Minibinder variants against UPF0340 protein SAMN05421791_1048

Target, UPF0340 protein SAMN05421791_1048: MDIEFEIDALMEEVEDLFHDKVTQDDIFVLGCSTSEIAGGRIGKASRPEFGMLLVKALVEKTKKLNLFLAVQGCEHINRSLVIERKAAIKYDLEIVSVIPALHAGGGAAVAAYQLFEDPVMVEFVSASAGIDIGETHIGMHIKHVQIPVRFEKNQLGFARVNGLSSRPKLIGGERAQYSH
Starting minibinder: SNYDSEEEQVEDIKEAHDMFMVLYQNGGQVLSVARFILGRIDDGLAEYPGNPRLLEMRRKLKVVEKRIEEKLAAQ

Computed backbone of the complex, before any changes:
Amino acid sequence: MDIEFEIDALMEEVEDLFHDKVTQDDIFVLGCSTSEIAGGRIGKASRPEFGMLLVKALVEKTKKLNLFLAVQGCEHINRSLVIERKAAIKYDLEIVSVIPALHAGGGAAVAAYQLFEDPVMVEFVSASAGIDIGETHIGMHIKHVQIPVRFEKNQLGFARVNGLSSRPKLIGGERAQYSH
Amino acid sequence: SNYDSEEEQVEDIKEAHDMFMVLYQNGGQVLSVARFILGRIDDGLAEYPGNPRLLEMRRKLKVVEKRIEEKLAAQ
Repeated sequence: MDIEFEIDALMEEVEDLFHDKVTQDDIFVLGCSTSEIAGGRIGKASRPEFGMLLVKALVEKTKKLNLFLAVQGCEHINRSLVIERKAAIKYDLEIVSVIPALHAGGGAAVAAYQLFEDPVMVEFVSASAGIDIGETHIGMHIKHVQIPVRFEKNQLGFARVNGLSSRPKLIGGERAQYSH
Repeated sequence: SNYDSEEEQVEDIKEAHDMFMVLYQNGGQVLSVARFILGRIDDGLAEYPGNPRLLEMRRKLKVVEKRIEEKLAAQ
């Protein structure tokens, strides 16, 4: 498994697929299971160093796209997310007290908490886009209406890669105006 | 463990160790990940005491662990 090469290819595709689906200061979510990347081979070892590599690459890519990265923790911390404090302030998000650990947070969240400049934990976000590596189910953090983003390279290691973006809801009715 | 052989377990640990060392050299200084991999090495040594590859990986990673601890303490 050449995970570094796969991550590099994934980062190029993230840029290609999302550059026209996001705007400045939007939130981009990562959900990632490092044990799913490692697959059923051995099955027991999480690979938190994969989380370090992936989060480092996404920090660079989301910076290039002028996005805030939010990294979802596991269900043991209610899928709360690591985000920069300035993003939490900008979007008036409630900062919560939990700290991600490898046994309750996962490798990607731990890596983000260590690698971000001023990390905080928040309960949820309303993000414009995201990627899910290993079926961690990021949809709860993506704005309704969620739109699938299909990757040509839809695996990282043994983990499925799924993308999501969003579009504005169509609300109102026959009398409502949707254009000028 | 659920590895098929000593060689398989040691190679899997080596992959994690070597990747972390590259990440560390490039500024990825995450203490909890270093300690997690040390735990895997120690589990391997519990099964295969005296394995020279595991011992060498442990020696190198303990040096890195200490350097990260010292850097954090100086902040």

Every structure and every change in binding described here was computed, and none was checked by measurement.

1. The first variant carried a single replacement, Ala16Asp, in the binder's helix 1. Ala16 made only slight contact with the target's Arg47 and Glu49. Taken alone, the Ala16Asp variant was predicted to bind the target much less tightly than the starting design, which stayed the working design. The model no longer placed Asp16 reliably against the target. A likely reason is size: the site may have had little room for anything larger than alanine.

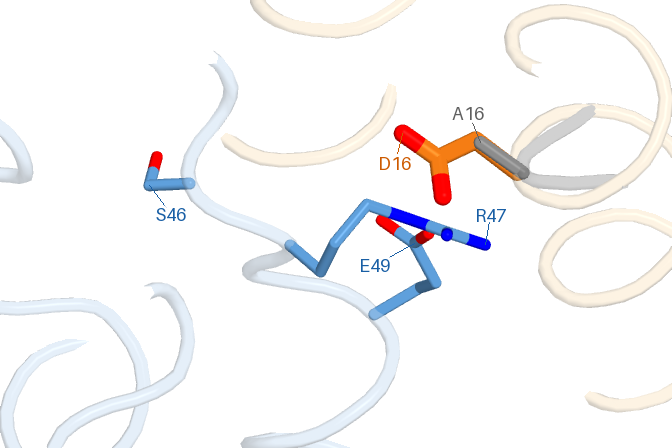
Ala16Asp laid onto the earlier design's pose, near target Ser46, Arg47 and Glu49, with the old side chain gray, the new one orange and the target's residues blue. The close-ups each come from a single predicted structure, whose polar contacts are dashed; some don't hold up in repeat predictions, and the text doesn't count them.

2. Asn2Glu/Glu15Leu/Val33Ile combined three replacements. In the binder's N-terminal loop, Asn2 lightly touched the target's Ile42 and Lys44. In helix 1, Glu15 formed a salt bridge with Arg47, and in helix 2, Val33 packed against Pro48, Glu49 and Met52. Under these replacements, the interface with the target was predicted to become weaker, and the working design was kept. The binder shifted in its pose. Glu2 held no steady contact, Leu15 rested on the target's Val110, and Ile33 met Met52 and Lys56. Contacts from Tyr3 to Ile42 and from Phe36 to Ser46 also disappeared. Losing the charge pair with Arg47 probably contributed, though the three changes could not be separated.

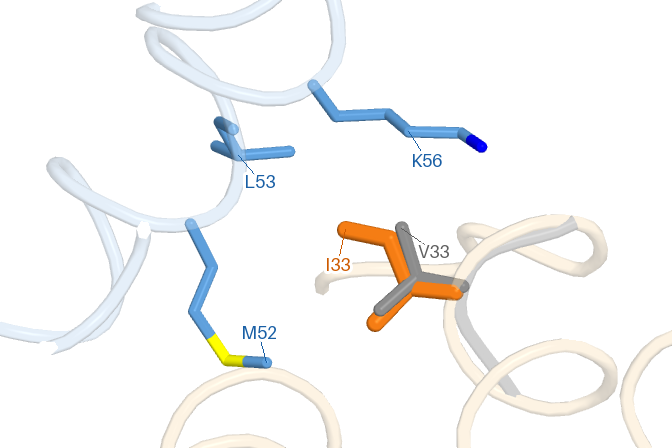
Val33Ile, with the old binder laid onto the new pose, beside target Met52, Leu53 and Lys56.

3. Ala16Glu/Val33Lys returned to two positions already tested. In the working design, Ala16 still sat lightly against the target's Arg47 and Glu49, while Val33 packed on Pro48, Glu49 and Met52. Once both replacements were introduced, the interaction between binder and target was expected to weaken severely, so the pair was not carried forward. Neither new side chain could be placed with confidence. Both were larger and charged where small, nonpolar ones had been, which may explain the drop, but the pair did not show which mattered more.

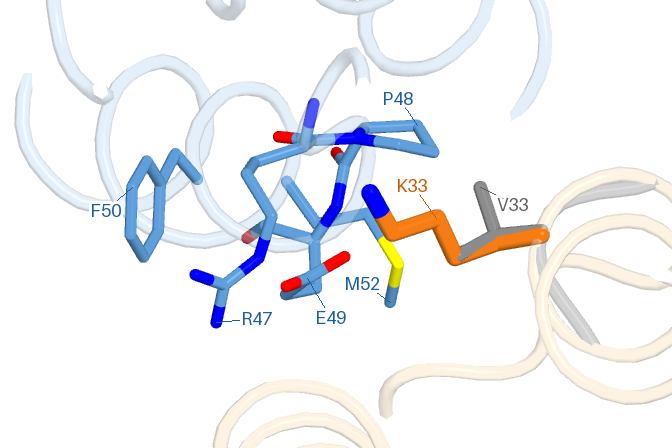
Val33Lys laid onto the earlier design's pose, near target Arg47, Pro48, Glu49, Phe50 and Met52.

4. Ser1Tyr/Glu8Asp/Asn26Trp changed the N-terminal loop and both ends of helix 1. Ser1 had no steady contact, Glu8 packed on the target's Ile42, and the backbone at Asn26 hydrogen-bonded to Lys56. This variant was predicted to bind the target less tightly than the working design, which was retained. Tyr1 packed on Ala45 and its side chain hydrogen-bonded to the backbone of Ser46. Trp26 lay against Lys56, and Met19 gained contact with Leu53, but Asp8 lost its steady contact. The gains outnumbered the losses, so the contacts did not explain the result.

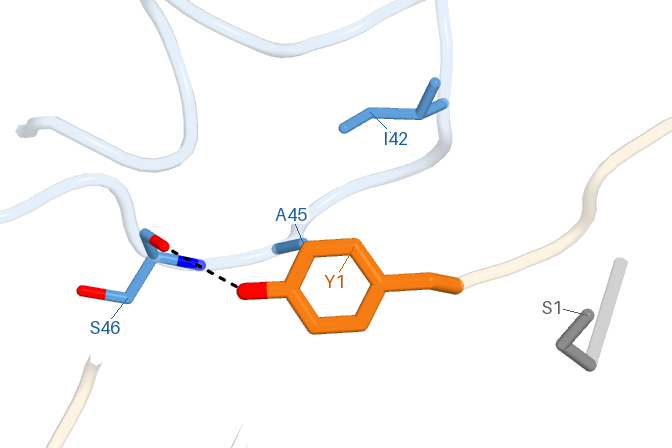
Ser1Tyr, with the old binder laid onto the new pose, beside target Ile42, Ala45 and Ser46.

5. Ala16Ser/Val30Asp/Ser32Thr altered helix 1, the loop between the helices and the start of helix 2. Ala16 made its slight contact with the target's Arg47 and Glu49, Val30 packed on Met52 and Gln114, and Ser32 brushed Leu102 and Val110. Under this combination, the interface was modelled as becoming weaker, and the working design did not change. Ser16 packed on Arg47 and hydrogen-bonded to Glu49, Asp30 kept its neighbors, and Thr32 packed more firmly on Leu102 and Val110. Tyr3 lost Ile42 and Phe36 lost Ser46. Asp30 placed a charge beside nonpolar Met52, a plausible but unisolated cost.

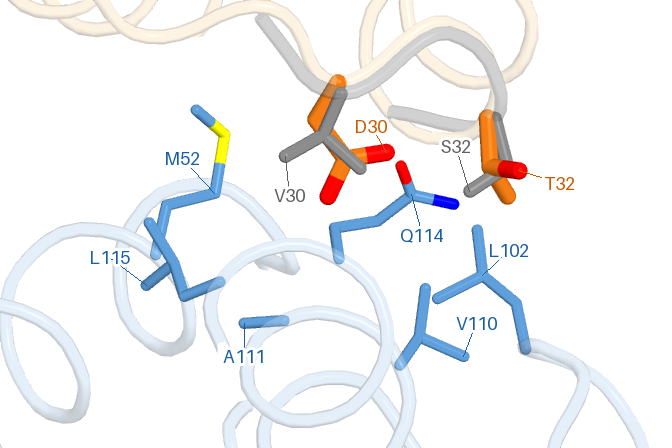
Val30Asp and Ser32Thr near target Met52, Leu102, Val110, Ala111, Gln114 and Leu115.

6. Ala16Met/Val30Asp paired a long, nonpolar side chain in helix 1 with the same loop acid. The residues being replaced were again Ala16, lightly touching the target's Arg47 and Glu49, and Val30, packed on Met52 and Gln114. Once they were introduced, the interaction was predicted to weaken by a large margin, and the working design stood. Neither new residue had a reliable position against the target. Methionine's bulk at position 16 may have been hard to fit, although Asp30 could have shared the cost.

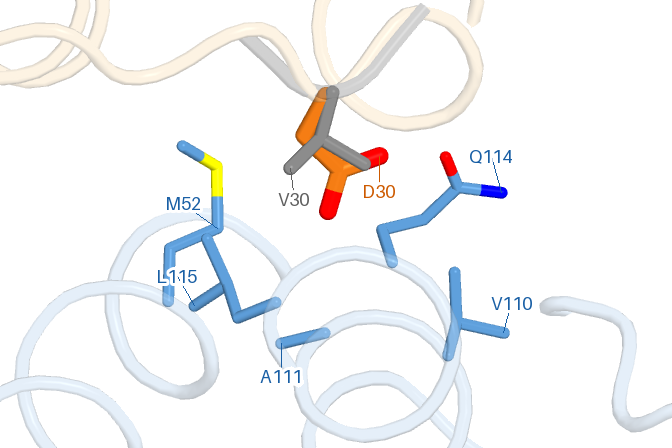
Val30Asp laid onto the earlier design's pose, near target Met52, Val110, Ala111, Gln114 and Leu115.

7. Glu15Asp/Leu23Met made two conservative replacements in helix 1. Glu15 held a salt bridge with the target's Arg47, and Leu23 packed on Glu49, Met52 and Leu53. The double variant was expected to bind less tightly than the working design and was set aside. Asp15 kept the salt bridge. Met23 stayed on Met52 and Leu53 but exchanged Glu49 for Lys56, while Met19 gained Leu53. These contacts offered no clear reason for the loss.

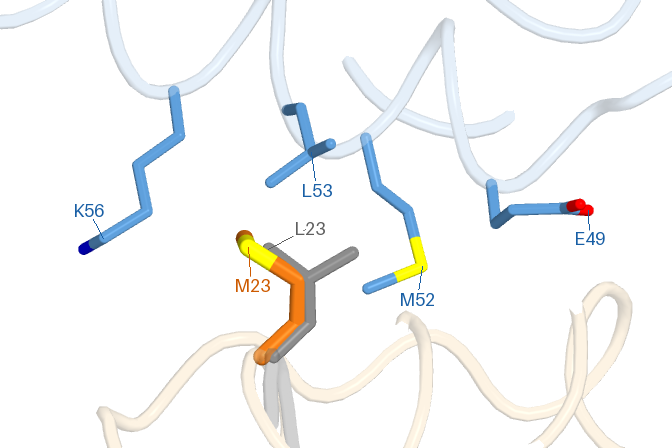
Leu23Met near target Glu49, Met52, Leu53 and Lys56.

8. Glu15Asp was then tried by itself, again replacing the residue that formed a salt bridge with the target's Arg47. Under Glu15Asp, the interface with the target was predicted to become stronger, and the variant became the working design. Asp15 preserved the salt bridge, and neighboring Ala16 now packed on Arg47, although Tyr3 lost Ile42. The shorter acid may have let the helix sit better around Arg47. Compared with the preceding variant, this result assigned the predicted cost there to Met23 in the presence of Asp15.

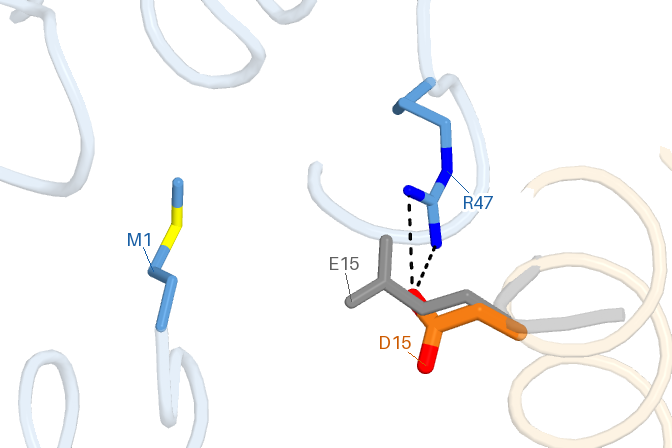
Glu15Asp near target Met1 and Arg47.

9. Asn26Ser/Gly28Thr/Phe36His was built on the Asp15 design. Asn26 and Gly28 made only slight contact with the target's Lys56 and Met52, respectively, whereas Phe36 packed on Ala45, Ser46, Pro48 and Leu102. Once the three replacements were introduced, the interaction was predicted to strengthen, and all three were carried forward. Ser26 still only brushed Lys56, but Thr28 packed on Met52 and Leu115. His36 hydrogen-bonded to Ser46, including its backbone, and kept Pro48, while Leu23 lost Glu49. Histidine's polarity probably suited Ser46 better than phenylalanine's, though the credit could not be divided.

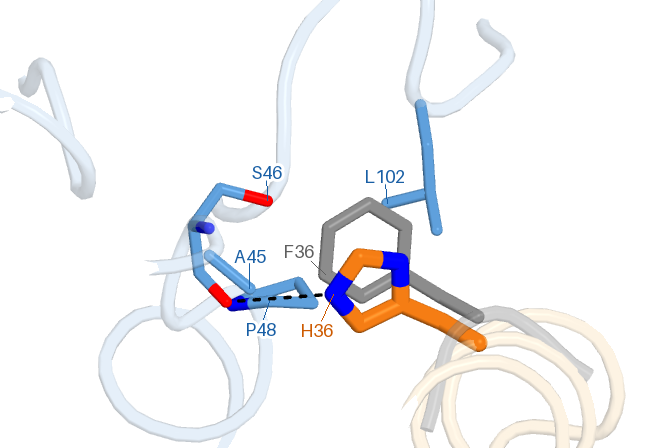
Phe36His near target Ala45, Ser46, Pro48 and Leu102.

10. Tyr3Leu changed the N-terminal loop, where Tyr3 now packed on the target's Lys44. Taken alone, the Tyr3Leu variant was predicted to bind less tightly than the working design, which was kept. Leu3 had no steady contact. Asn2 also lost Gly43, Glu8 its salt bridge with Lys44, and Thr28 its packing on Met52. Leucine lacks tyrosine's large aromatic ring, which may have helped to hold the loop near Lys44.

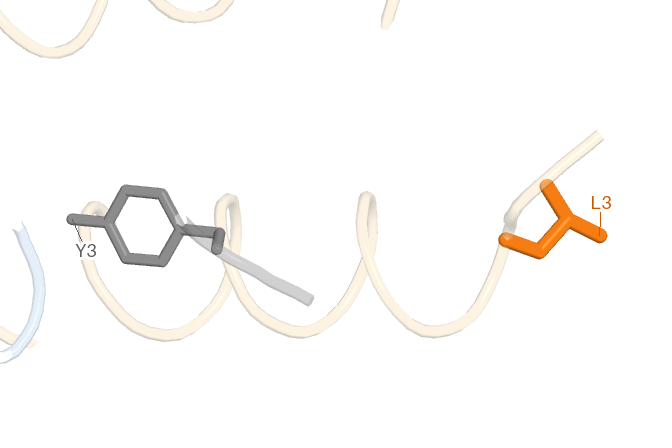
Tyr3Leu, with the old binder laid onto the new pose and no target residue close enough to be drawn.

11. Tyr3Arg/Leu23Gln changed the same loop residue and one in helix 1. Tyr3 packed on the target's Lys44, and Leu23 on Met52 and Leu53. Under this pair, the interface was predicted to become much weaker, so neither replacement was kept. The model gave no trustworthy placement for either side chain. Arginine near Lys44 would bring like charges together, and glutamine would put a polar group among nonpolar ones; either could have contributed.

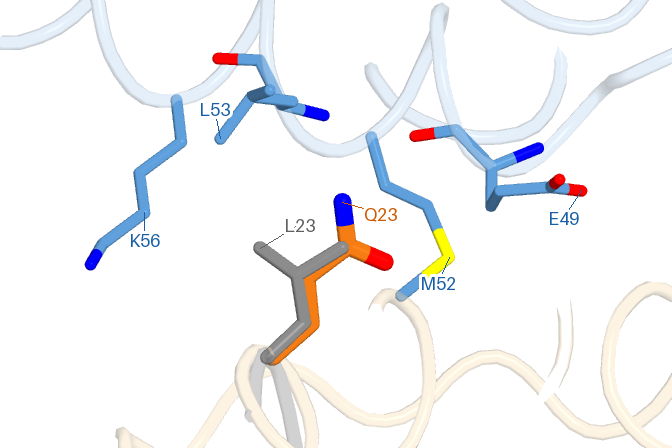
Leu23Gln laid onto the earlier design's pose, near target Glu49, Met52, Leu53 and Lys56.

12. Glu8His replaced a helix 1 acid that formed a salt bridge with the target's Lys44. Once Glu8His was introduced, the interaction was expected to weaken greatly, and the working design remained in place. His8 held no steady contact. Asn2 lost Gly43, Tyr3 lost Lys44, and His36 lost one hydrogen bond to Ser46. The likely reason was the loss of glutamate's negative charge opposite lysine.

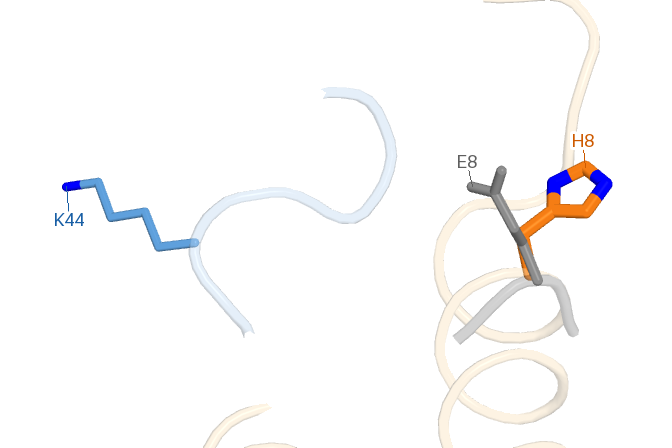
Glu8His near target Lys44.

13. Met19Leu/Ser26Glu made two replacements in helix 1. Met19 packed on the target's Ile3, Glu49, Phe50 and Leu53, while Ser26 barely reached Lys56. This variant was predicted to bind the target more tightly than the working design and replaced it. Leu19 kept most of those contacts, exchanging Ile3 for Glu4, and Glu26 formed a salt bridge with Lys56. Glu8 lost its salt bridge with Lys44, and His36 lost one hydrogen bond to Ser46. The new charge pair at Lys56 probably helped, but Leu19 could have shared the effect.

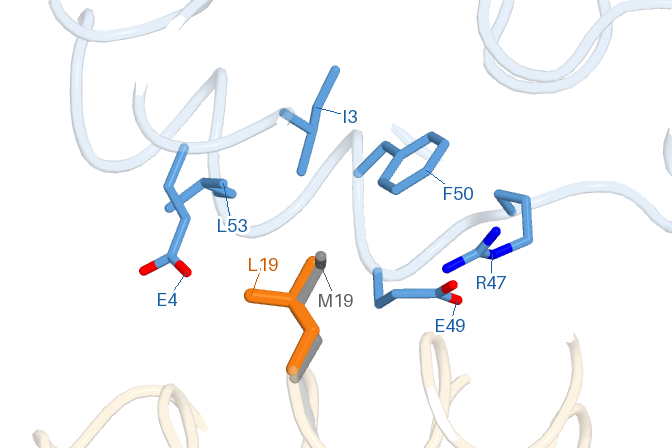
Met19Leu near target Ile3, Glu4, Arg47, Glu49, Phe50 and Leu53.

14. Ala16His/Leu19Ile/Glu26Leu altered three helix 1 positions. Ala16 packed on the target's Arg47, Leu19 on Glu4, Glu49, Phe50 and Leu53, and Glu26 held its salt bridge with Lys56. Under these replacements, the interface was modelled as becoming far weaker, and the working design was retained. None of the new side chains settled in a dependable position. Leu26 could not replace the charge pair with Lys56, a probable part of the loss, while His16 added bulk.

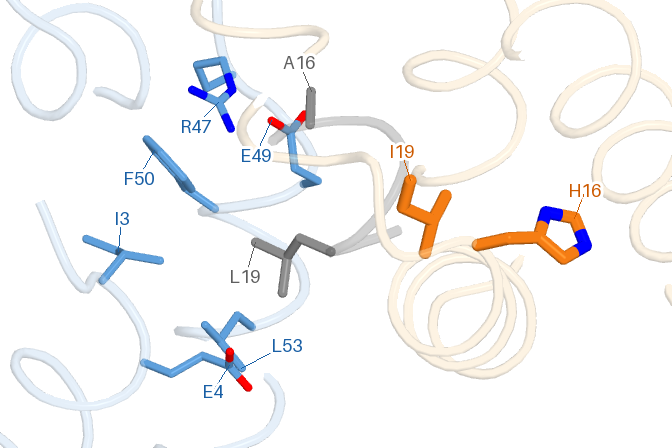
Leu19Ile and Ala16His laid onto the earlier design's pose, near target Ile3, Glu4, Arg47, Glu49, Phe50 and Leu53.

15. Arg40Lys replaced a helix 2 residue that packed on the target's Ala45 while lying close to the like-charged Arg47. Once Arg40Lys was introduced, the interaction was predicted to weaken, and Arg40 was kept. Lys40 hydrogen-bonded to the backbone of Ser46 but no longer packed on Ala45, and it remained near Arg47. With one contact gained and one lost, the reason was unclear.

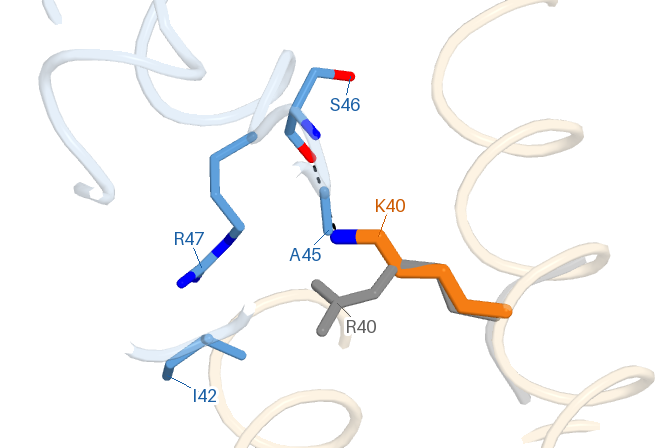
Arg40Lys near target Ile42, Ala45, Ser46 and Arg47.

16. Leu19Ile/Thr28Leu/Arg40Gln combined changes in both helices and the connecting loop. Leu19 packed on the target's Glu4, Glu49, Phe50 and Leu53, Thr28 on Met52 and Leu115, and Arg40 on Ala45 near Arg47. The triple variant was predicted to bind about as tightly as the working design, which was left unchanged. Ile19 lost Glu4, Leu28 added Gln114, and Gln40 only brushed Ser46. Ala16 gained Glu49 and Val33 gained Leu102. Small gains and losses may have balanced.

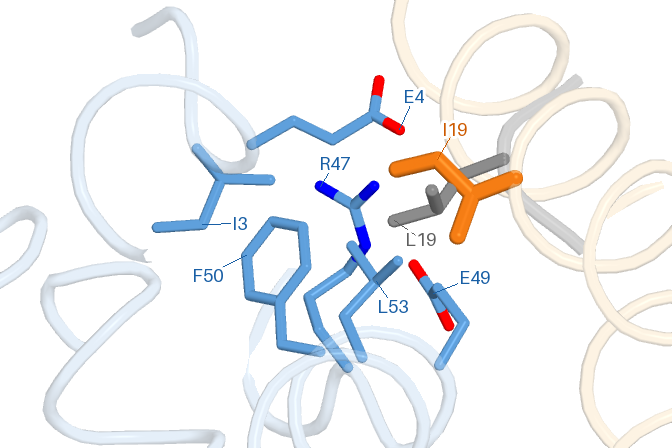
Leu19Ile near target Ile3, Glu4, Arg47, Glu49, Phe50 and Leu53.

The best design overall was the one reached with Met19Leu/Ser26Glu. It differed from the start by Glu15Asp, Met19Leu, Asn26Glu, Gly28Thr and Phe36His, and was predicted to bind far more tightly.

Final minibinder: SNYDSEEEQVEDIKDAHDLFMVLYQEGTQVLSVARHILGRIDDGLAEYPGNPRLLEMRRKLKVVEKRIEEKLAAQ

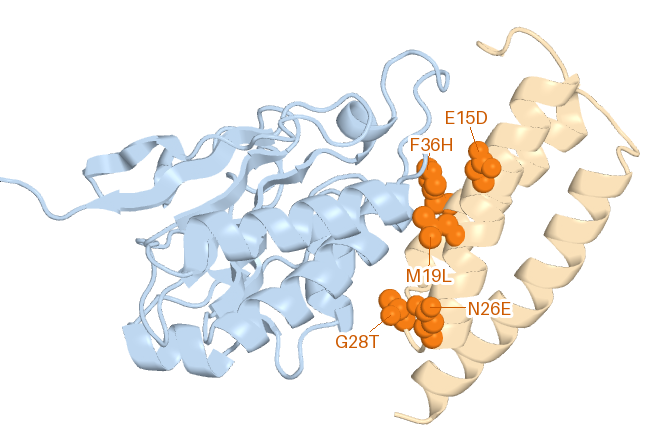
The whole final complex, with the target pale blue, the binder pale orange and the side chains that differ from the start shown as orange spheres.

What this target wants from a binder

The predictions favored acids facing the target's basic residues. Asp12 paired with Arg47 in the final model, and Asp15 was the one replacement shown to help by itself. Glu26 suited Lys56, although it arrived together with Leu19. Position 16 favored small alanine: aspartate alone was costly, and every larger residue tried there came with a large predicted loss, though the others had company.

Along the nonpolar patch around Met52 and Leu53, the predictions favored leucine at 23 and valine at 30 and 33. Polar or charged replacements there appeared only in weaker combinations, so their separate costs remained uncertain. Position 19 accepted leucine, and isoleucine was tolerated in one combination. Thr28 and His36 came with a gain as part of a trio, with His36 offering polarity to Ser46.

At the edge near Lys44, Tyr3 and Glu8 were worth keeping, since Tyr3Leu and Glu8His each weakened the prediction alone, even though neither residue kept a steady contact in the final model. Arg40 was favored over lysine, for reasons the contacts left open.